Student: The target is a protein of the Mor transcription activator family, from Moraxella.

Target sequence: MKVDIHTMTHTDTITDMLPEQIKELACLIGLTATLTLVDKFGGLSFEMPHSTNTKNGKWLVRELGADIANVLIDRHKGEKLYINNCDALRVYLRNQALVGAILACMETGTSQHRAIQETAPVFGITERRAYEILKEMTAGKAQLNLF

Starting binder: MERQFEIFLGSLLNAAKTAGNHAELLFHARLIFRSFLGPPDPKEEEEFIEFLKSEEASELLKKLAARYFKDSDDPKKERIIALAEKLIKELASQ

In silico complex, binder last:
């Protein structure tokens, strides 16, 4: 895949990975509030309240603020809204975090093998999978940098 | 805990270096944070959050960042460290 370095550095890339539901929410309430919803409510069927005075309404106000909570209620009150967990995005970001941890360890003098041994358990993956992720993500990055 | 915190900071520093906007960075940082907590254990989560607020954690961040950037006079170094400190404060307040 040929893209400029900026699309490979998280700018706008995360938006392209969002499910359509989540993109529509971002248009409605903005990206920050939408990603807060995914973070706090992802994977849940959320019963949208009729007002901010209910248990769920107060929860929305606490997490998003009253203005955004009221926008959601106005659009979706009474609906049972499934909030997409965005699993593909979470895997992509987990992989980036893993690579960042491995490279940071190596910058402090740790061998690649040892760095993988120390970091893979943190992310709940095998050493073999961590090595594959590192190879995949750094090979593409190095190849793009040559252009 | 110190080694695990170093690994956390490495991921966070890299995320701060590569982030395109604050919304993405905050979501990414939250994901990193939860990866390091593993299965929910309120006592361990509380202890880690208290460590994040400490001067010890601040000193470790600066030490690791100095090694991460090597002998660099990189003008982005101070910005990236400041952004990481801000993220840790935000994570600790949640």
């Amino acid at each position: 895949m040929k893209v400029d370095i900026h699309t490979m550095t998280h700018t706008d890339t995360i938006t392209d990975m969002l499910p359509e539901q989540i993109k529509e929410l971002a248009c409605l309430i903005g990206l920050t509030a939408t990603l807060t919803l995914v973070d706090k409510f992802g994977g849940l069927s959320f019963e949208m309240p009729h007002s901010t005075n209910t248990k769920n309404g107060k929860w929305l106000v606490r997490e998003l603020g009253a203005d955004i909570a009221n926008v959601l209620i106005d659009r979706h009150k009474g609906e049972k809204l499934y909030i997409n967990n965005c699993d593909a995005l979470r895997v992509y970001l987990r992989n980036q975090a893993l690579v960042g941890a491995i490279l940071a360890c190596m910058e402090t003098g740790t061998s690649q093998h040892r760095a993988i041994q120390e970091t893979a358990p943190v992310f709940g993956i095998t050493e073999r999978r961590a090595y594959e992720i590192l190879k995949e993500m750094t090979a593409g990055k190095a190849q793009l940098n040559l252009f | 805990m110190e080694r695990q915190f170093e690994i956390f900071l490495g991921s966070l520093l890299n995320a701060a270096k590569t982030a395109g906007n604050h919304a993405e960075l905050l979501f990414h940082a939250r994901l990193i944070f939860r990866s390091f907590l593993g299965p929910p254990d309120p006592k361990e989560e509380e202890e880690f959050i208290e460590f994040l607020k400490s001067e010890e954690a601040s000193e470790l961040l600066k030490k690791l960042a100095a090694r991460y950037f090597k002998d660099s006079d990189d003008p982005k170094k101070e910005r990236i460290i400041a952004l990481a400190e801000k993220l840790i404060k935000e994570l600790a307040s949640q």

Tutor: All structures and changes in binding here are computed, not measured.

Student: Predict the consequence of p.Asn14Tyr/p.Phe27Ile/p.Ser35Ile/p.Tyr68Met in the binder for target engagement.

Tutor: Probably weaker engagement. Binder Phe27, on helix 2, lies against target Leu35, Val38, Asp39, Leu89, Arg90 and Leu93. The smaller isoleucine keeps only Leu35 and Leu93 of these, adding Ile14 and Leu31. Tyr14 and Ile35 reach more target surface, but the pose shifts and binder His28 loses its hydrogen bond to the target's Leu93 backbone.

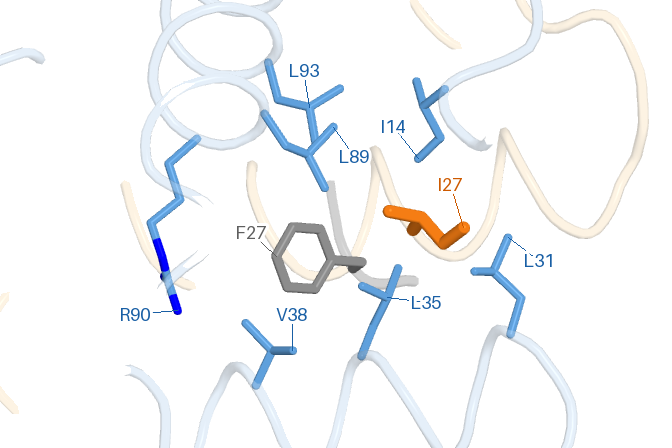
Binder p.Phe27Ile, old side chain gray and new orange, with target residues including Leu35 and Leu93 in blue. Dashes in these pictures mark polar contacts in a single prediction; the description keeps to bonds found in a majority of the models.

Student: Assess whether p.Asn14Asp/p.Arg34Lys damages binding.

Tutor: It does; predicted binding suffers badly, with no reliable pose. In the incumbent, Asn14 rests on target Gly100, and Arg34 forms a salt bridge with target Asp39. Aspartate may bring an unwelcome charge, or lysine may pair less well.

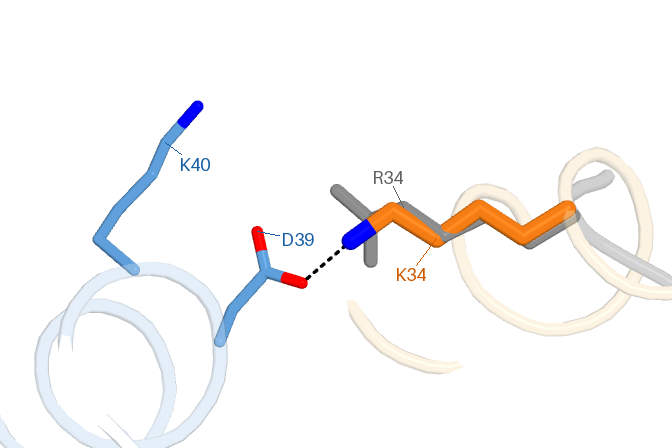
Binder p.Arg34Lys beside target Asp39 and Lys40.

Student: I'm tempted to drop p.Ile7Tyr/p.Gly10Leu/p.Ala23Leu/p.His28Leu from the panel. Would that mean missing a better binder?

Tutor: No, drop it; predicted binding declines steeply and the placement is uncertain. On binder helix 1, Ile7 nestles against target Cys105, Glu118 and Thr119, while Gly10 skims Gly100, Ala101 and Ala104. Larger side chains may hold the helices apart.

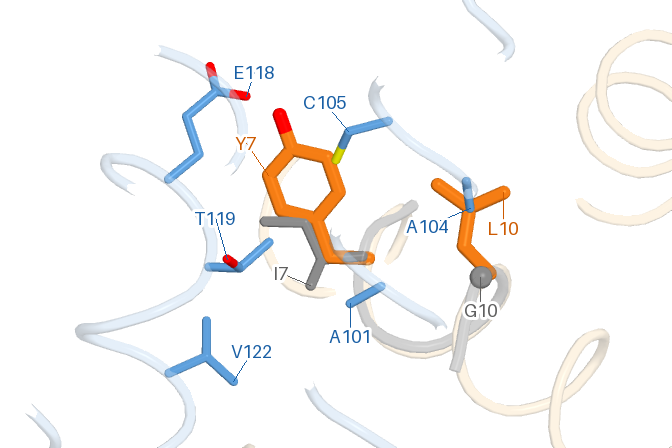
Binder p.Ile7Tyr/p.Gly10Leu, overlaid on the incumbent's pose, near target Ala101 and Cys105.

Student: What's your verdict on p.Gly10Thr/p.Ser11Phe/p.His28Ile/p.Lys70Tyr: a help, a hindrance, or neither?

Tutor: A major predicted hindrance, without a convincing complex. Binder Ser11 hydrogen-bonds to the backbone of target Ala97, a close approach that probably leaves little room for phenylalanine. Isoleucine also cannot reproduce His28's side-chain hydrogen bonding.

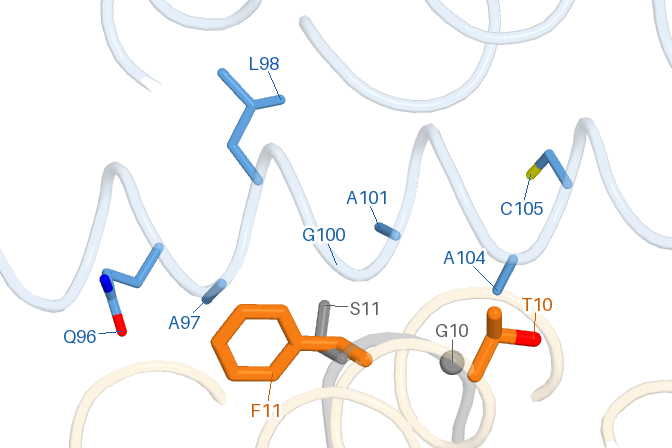
Binder p.Gly10Thr/p.Ser11Phe, overlaid on the incumbent's pose, near target Ala97 and Gly100.

Student: Does the binder bind better with p.Ile7Met/p.Ser35Ile?

Tutor: Yes, it is predicted to, and this mutant becomes the incumbent. Met7 keeps isoleucine's target contacts and adds Ala101, perhaps because its unbranched chain reaches further. Ile35 meets target Phe123, as serine did, but offers the ring a more hydrophobic partner. Neither substitution can take sole credit.

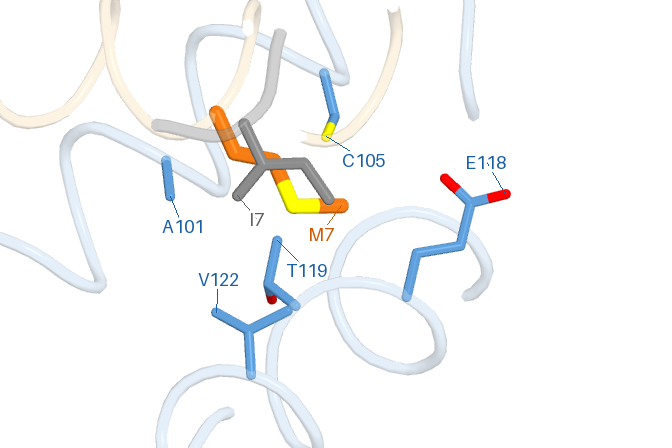
Binder p.Ile7Met among target Ala101, Cys105, Glu118 and Thr119.

Student: What should p.Glu24Asn/p.Phe27Ile/p.Ile35Arg/p.Phe36Met do to engagement?

Tutor: Probably weaken it greatly; no dependable pose emerges. Binder helix 2 gives up the Phe27 ring and the Phe36 ring, which covers target Val122 and Phe123. Arg35 also puts charge where isoleucine met Phe123. Losing so much hydrophobic packing plausibly explains it.

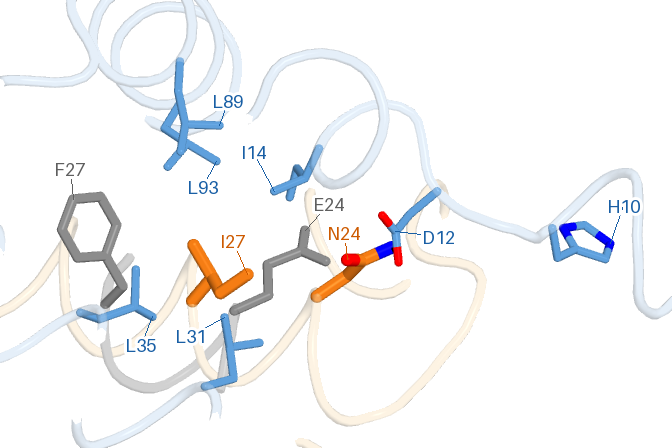
Binder p.Glu24Asn/p.Phe27Ile near target Ile14, Leu35 and Leu93.

Student: Does p.Glu6Leu/p.Met7Lys/p.His28Ala/p.Arg67Lys damage binding?

Tutor: Severely, by prediction, leaving the docking unresolved. Lysine might pair with target Glu118, but it also brings charge to Met7's nonpolar contacts with target Ala101 and Cys105. Ala28 removes the histidine that rests on target Leu93.

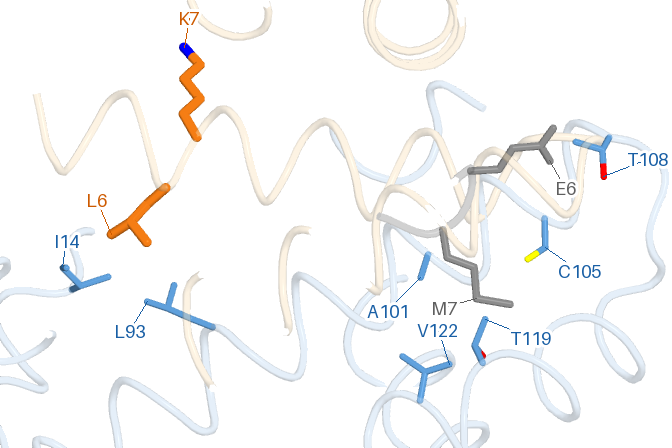
Binder p.Glu6Leu/p.Met7Lys, overlaid on the incumbent's pose, near target Cys105 and Thr108.

Student: Would skipping p.Glu6Asp/p.Met7Thr/p.Glu24Trp/p.Arg30Leu mean missing a better binder?

Tutor: No; expected binding falls sharply, with no trustworthy pose. Threonine may be too short to span Met7's site, and tryptophan too bulky where Glu24 meets target Ile14. Binder Glu6 and Arg30 only graze the target in the incumbent.

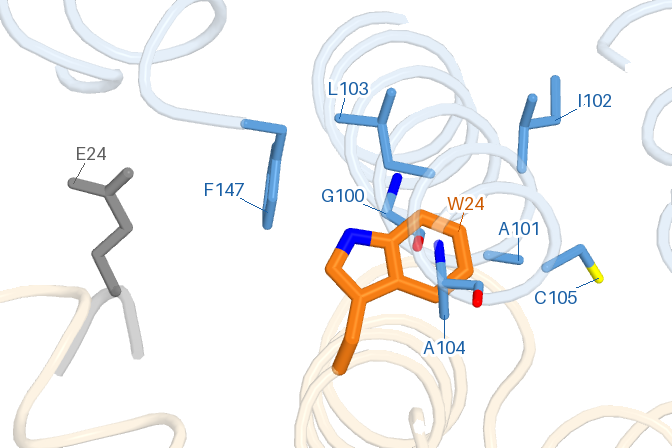
Binder p.Glu24Trp, overlaid on the incumbent's pose, with target Gly100, Leu103 and Phe147 drawn.

Student: Is p.Ser11Ala/p.Thr18Leu/p.Leu31Val/p.Tyr68Met a help, a hindrance, or neither?

Tutor: A large predicted help, making it the new incumbent. Ala11 gives up serine's hydrogen bond but still fits against target Ala97. Leu18 settles on target His10 and Gln96, where threonine only brushed Gln96. Val31 keeps target Leu93 but leaves Arg90. On helix 4, Met68 lies against target Ala104 and Glu107, whereas tyrosine just grazed Leu146.

Binder Glu24 and Arg67 also gain hydrogen bonds, to target Thr11 and the Glu107 backbone respectively. A closer overall fit seems likely, though Met68 also appeared in the weaker first mutant, so it guarantees nothing.

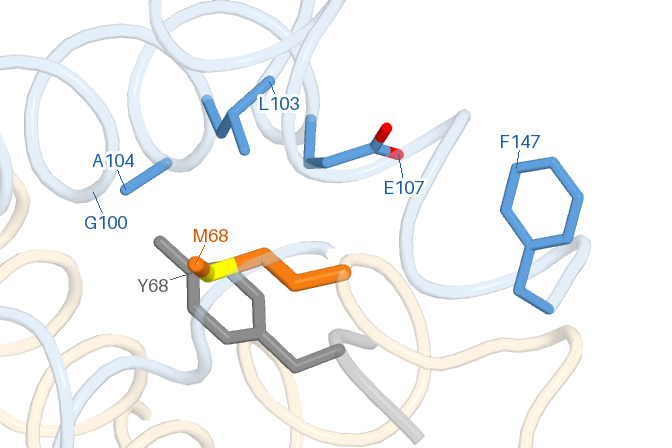
Binder p.Tyr68Met beside target Ala104 and Glu107.

Student: Is binding better with p.Met7Ile/p.Gly10Met/p.Ala11Ile/p.Ile32Leu?

Tutor: No, it is modelled as far worse, with no settled pose. Ile7 was accommodated in the starting binder, so I suspect the added bulk at binder positions 10 and 11, facing target Ala101 and Ala97. Leu32 also reshapes a contact with that Ala97.

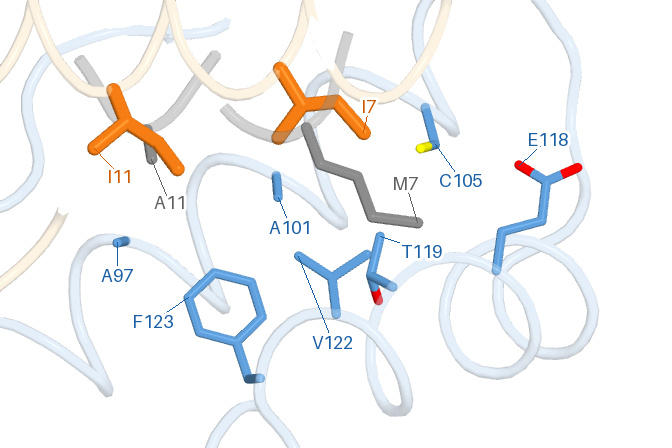
Binder p.Met7Ile/p.Ala11Ile near target Ala97, Ala101 and Cys105.

Student: Predict how p.Gln4Trp/p.Glu24Thr/p.Ile35Asn/p.Met68His affects engagement.

Tutor: Probably much weaker engagement. Thr24 keeps target Ile14 but loses Thr11. Polar Asn35 keeps target Phe123 but lets go of Arg94 and Val122, and His68 loses target Ala104. Trp4, like glutamine, scarcely reaches target Val122, so its bulk seems to offer little compensation.

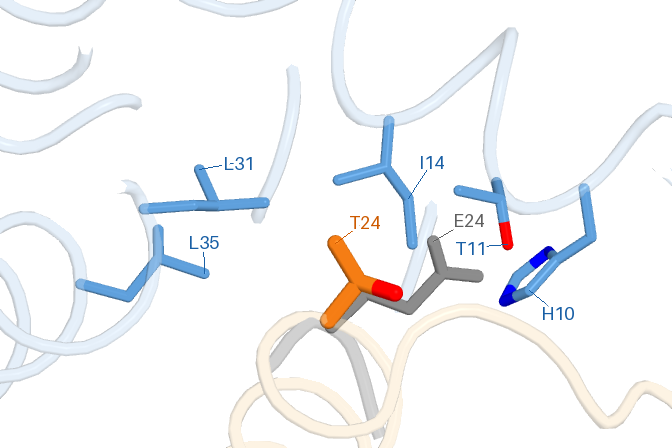
Binder p.Glu24Thr near target Thr11 and Ile14.

Student: Assess whether p.Phe27Ser/p.Arg67His harms binding.

Tutor: It does; computed binding suffers heavily. Serine makes only glancing contacts, leaving the patch around target Leu35, Val38 and Leu89 largely uncovered. His67 loses arginine's hydrogen bond to the target's Glu107 backbone. The missing ring is the likelier cause, though it isn't isolated.

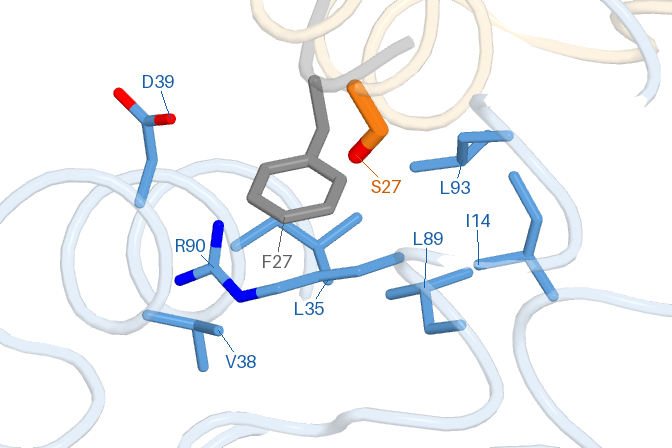
Binder p.Phe27Ser facing target Leu35, Val38, Leu89 and Leu93.

Student: If I drop p.Glu6Leu/p.Phe69Met, do I miss a better binder?

Tutor: No; predicted binding declines steeply. Leu6 trades glutamate's hydrogen bond to target Thr108 for packing against Ala104, Cys105 and Thr108. Met69 reaches target Phe147, where phenylalanine had no lasting contact. These contacts don't readily explain so large a drop; Phe69 may support the binder's own fold.

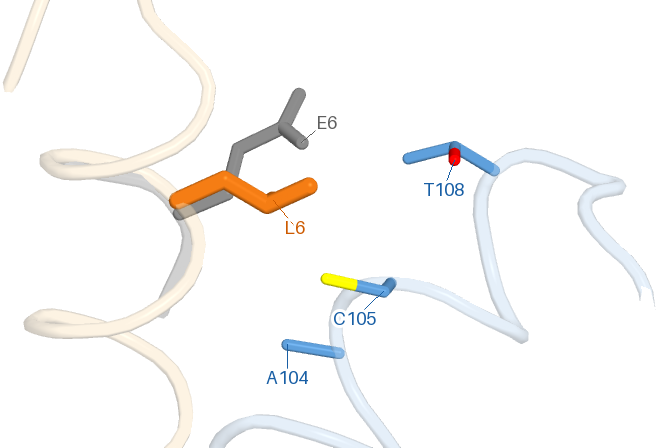
Binder p.Glu6Leu beside target Ala104, Cys105 and Thr108.

Student: Your verdict on p.Gln4Lys/p.Ala11Trp/p.Phe27Leu/p.Arg67Met?

Tutor: A serious hindrance in the prediction, which cannot place the binder reliably. Tryptophan probably crowds target Ala97, where alanine fits. Leucine offers less surface than the Phe27 ring, and methionine lacks the group with which Arg67 bonds to target Glu107.

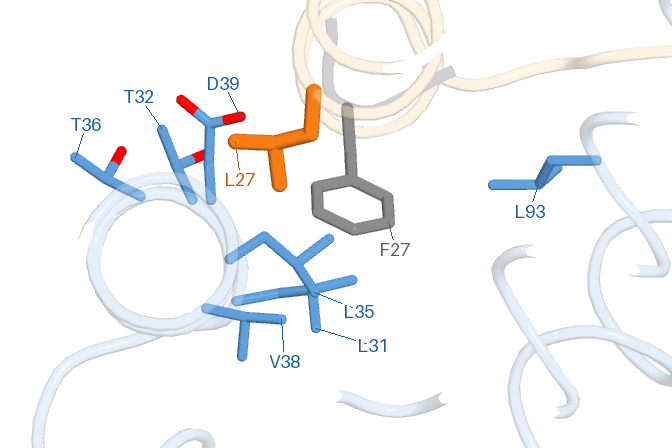
Binder p.Phe27Leu, overlaid on the incumbent's pose, near target Leu35, Val38 and Leu93.

Student: Does the binder do better with p.Glu6Leu/p.Lys77Arg?

Tutor: No, it is predicted to bind worse. Leu6 again gains packing but forfeits the bond to target Thr108, and binder Met68 slips off target Glu107. Neither residue at binder position 77 steadily touches the target. Both pairs containing Leu6 lose, which suggests glutamate suits this spot better.

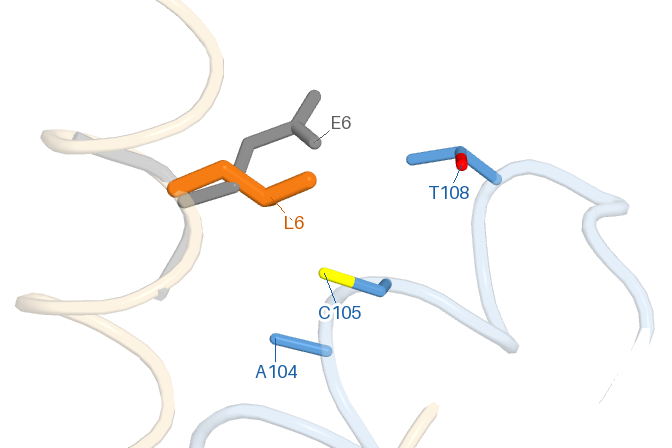
Binder p.Glu6Leu with target Thr108, Cys105 and Ala104.

Student: What consequence do you expect from p.Glu24Asp/p.Phe36Ile/p.Arg67Tyr/p.Met68Gln?

Tutor: Probably far weaker engagement. The shorter Asp24 loses target Thr11 and Ile14, while Ile36 retains Val122 and Phe123. Tyr67 spreads over target Leu103, Met106 and Glu107 but loses the hydrogen bond. Gln68 trades target Ala104 and Glu107 for Leu103. The new packing apparently fails to offset the losses.

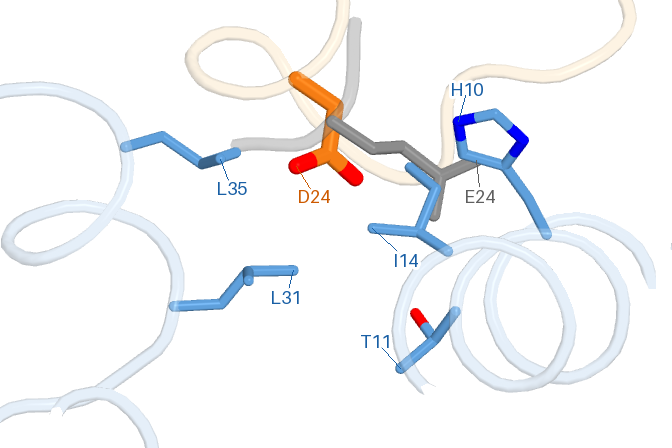
Binder p.Glu24Asp near target Thr11, Ile14, Leu31 and Leu35.

Student: Is p.Leu18Asn/p.Gly20Ser/p.His28Ser/p.Arg67Lys damaging?

Tutor: It isn't; predicted binding is about the same, and the incumbent stays. Asn18 loses target His10 but keeps Gln96, and Ser20, in a loop, makes no lasting contact. Ser28 and Lys67 still touch target Leu93 and Glu107 respectively, without the backbone hydrogen bonds. Binder Glu24 also loses target Thr11, so these three bonds look dispensable, at least in this combination.

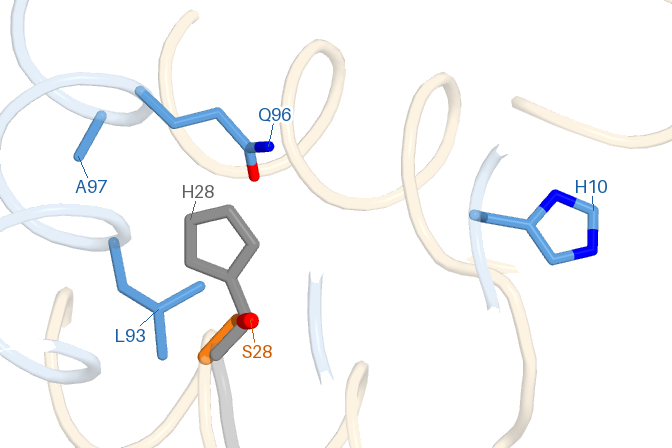
Binder p.His28Ser near target Leu93, Gln96 and Ala97.

Student: Which design comes out best overall?

Tutor: The one carrying p.Ile7Met/p.Ser11Ala/p.Thr18Leu/p.Leu31Val/p.Ser35Ile/p.Tyr68Met. Its modelled interface is confident, and it is predicted to bind far better than the start.

Final binder: MERQFEMFLGALLNAAKLAGNHAELLFHARVIFRIFLGPPDPKEEEEFIEFLKSEEASELLKKLAARMFKDSDDPKKERIIALAEKLIKELASQ

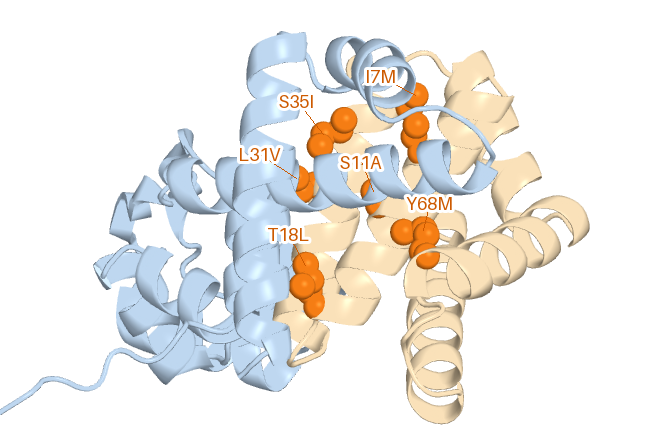
The final complex, target pale blue and binder pale orange, with side chains that differ from the start as orange spheres.

Student: So what does this target want from a binder?

Tutor: The predictions favor close, largely hydrophobic packing, though the substitutions came in groups and individual roles are inferred. On binder helix 1, they favor flexible Met7 against target Ala101 and Cys105, with small residues at 10 and 11 where the helices come close. Glu6 bonds to target Thr108, and Arg3 pairs with target Glu118.

On helix 2, they favor aromatic Phe27 over target Leu35, Val38, Leu89 and Leu93, and hydrophobic Ile35 and Phe36 against target Val122 and Phe123. Long Glu24 reaches target Ile14, while on helix 4, Met68 covers target Ala104. Binder positions 18, 28 and 67 tolerate some polar alternatives.

The predictions argue against bulk at binder positions 10 and 11, smaller side chains at 27, charge at 7 or 35, and trading Glu6 for leucine merely to add packing.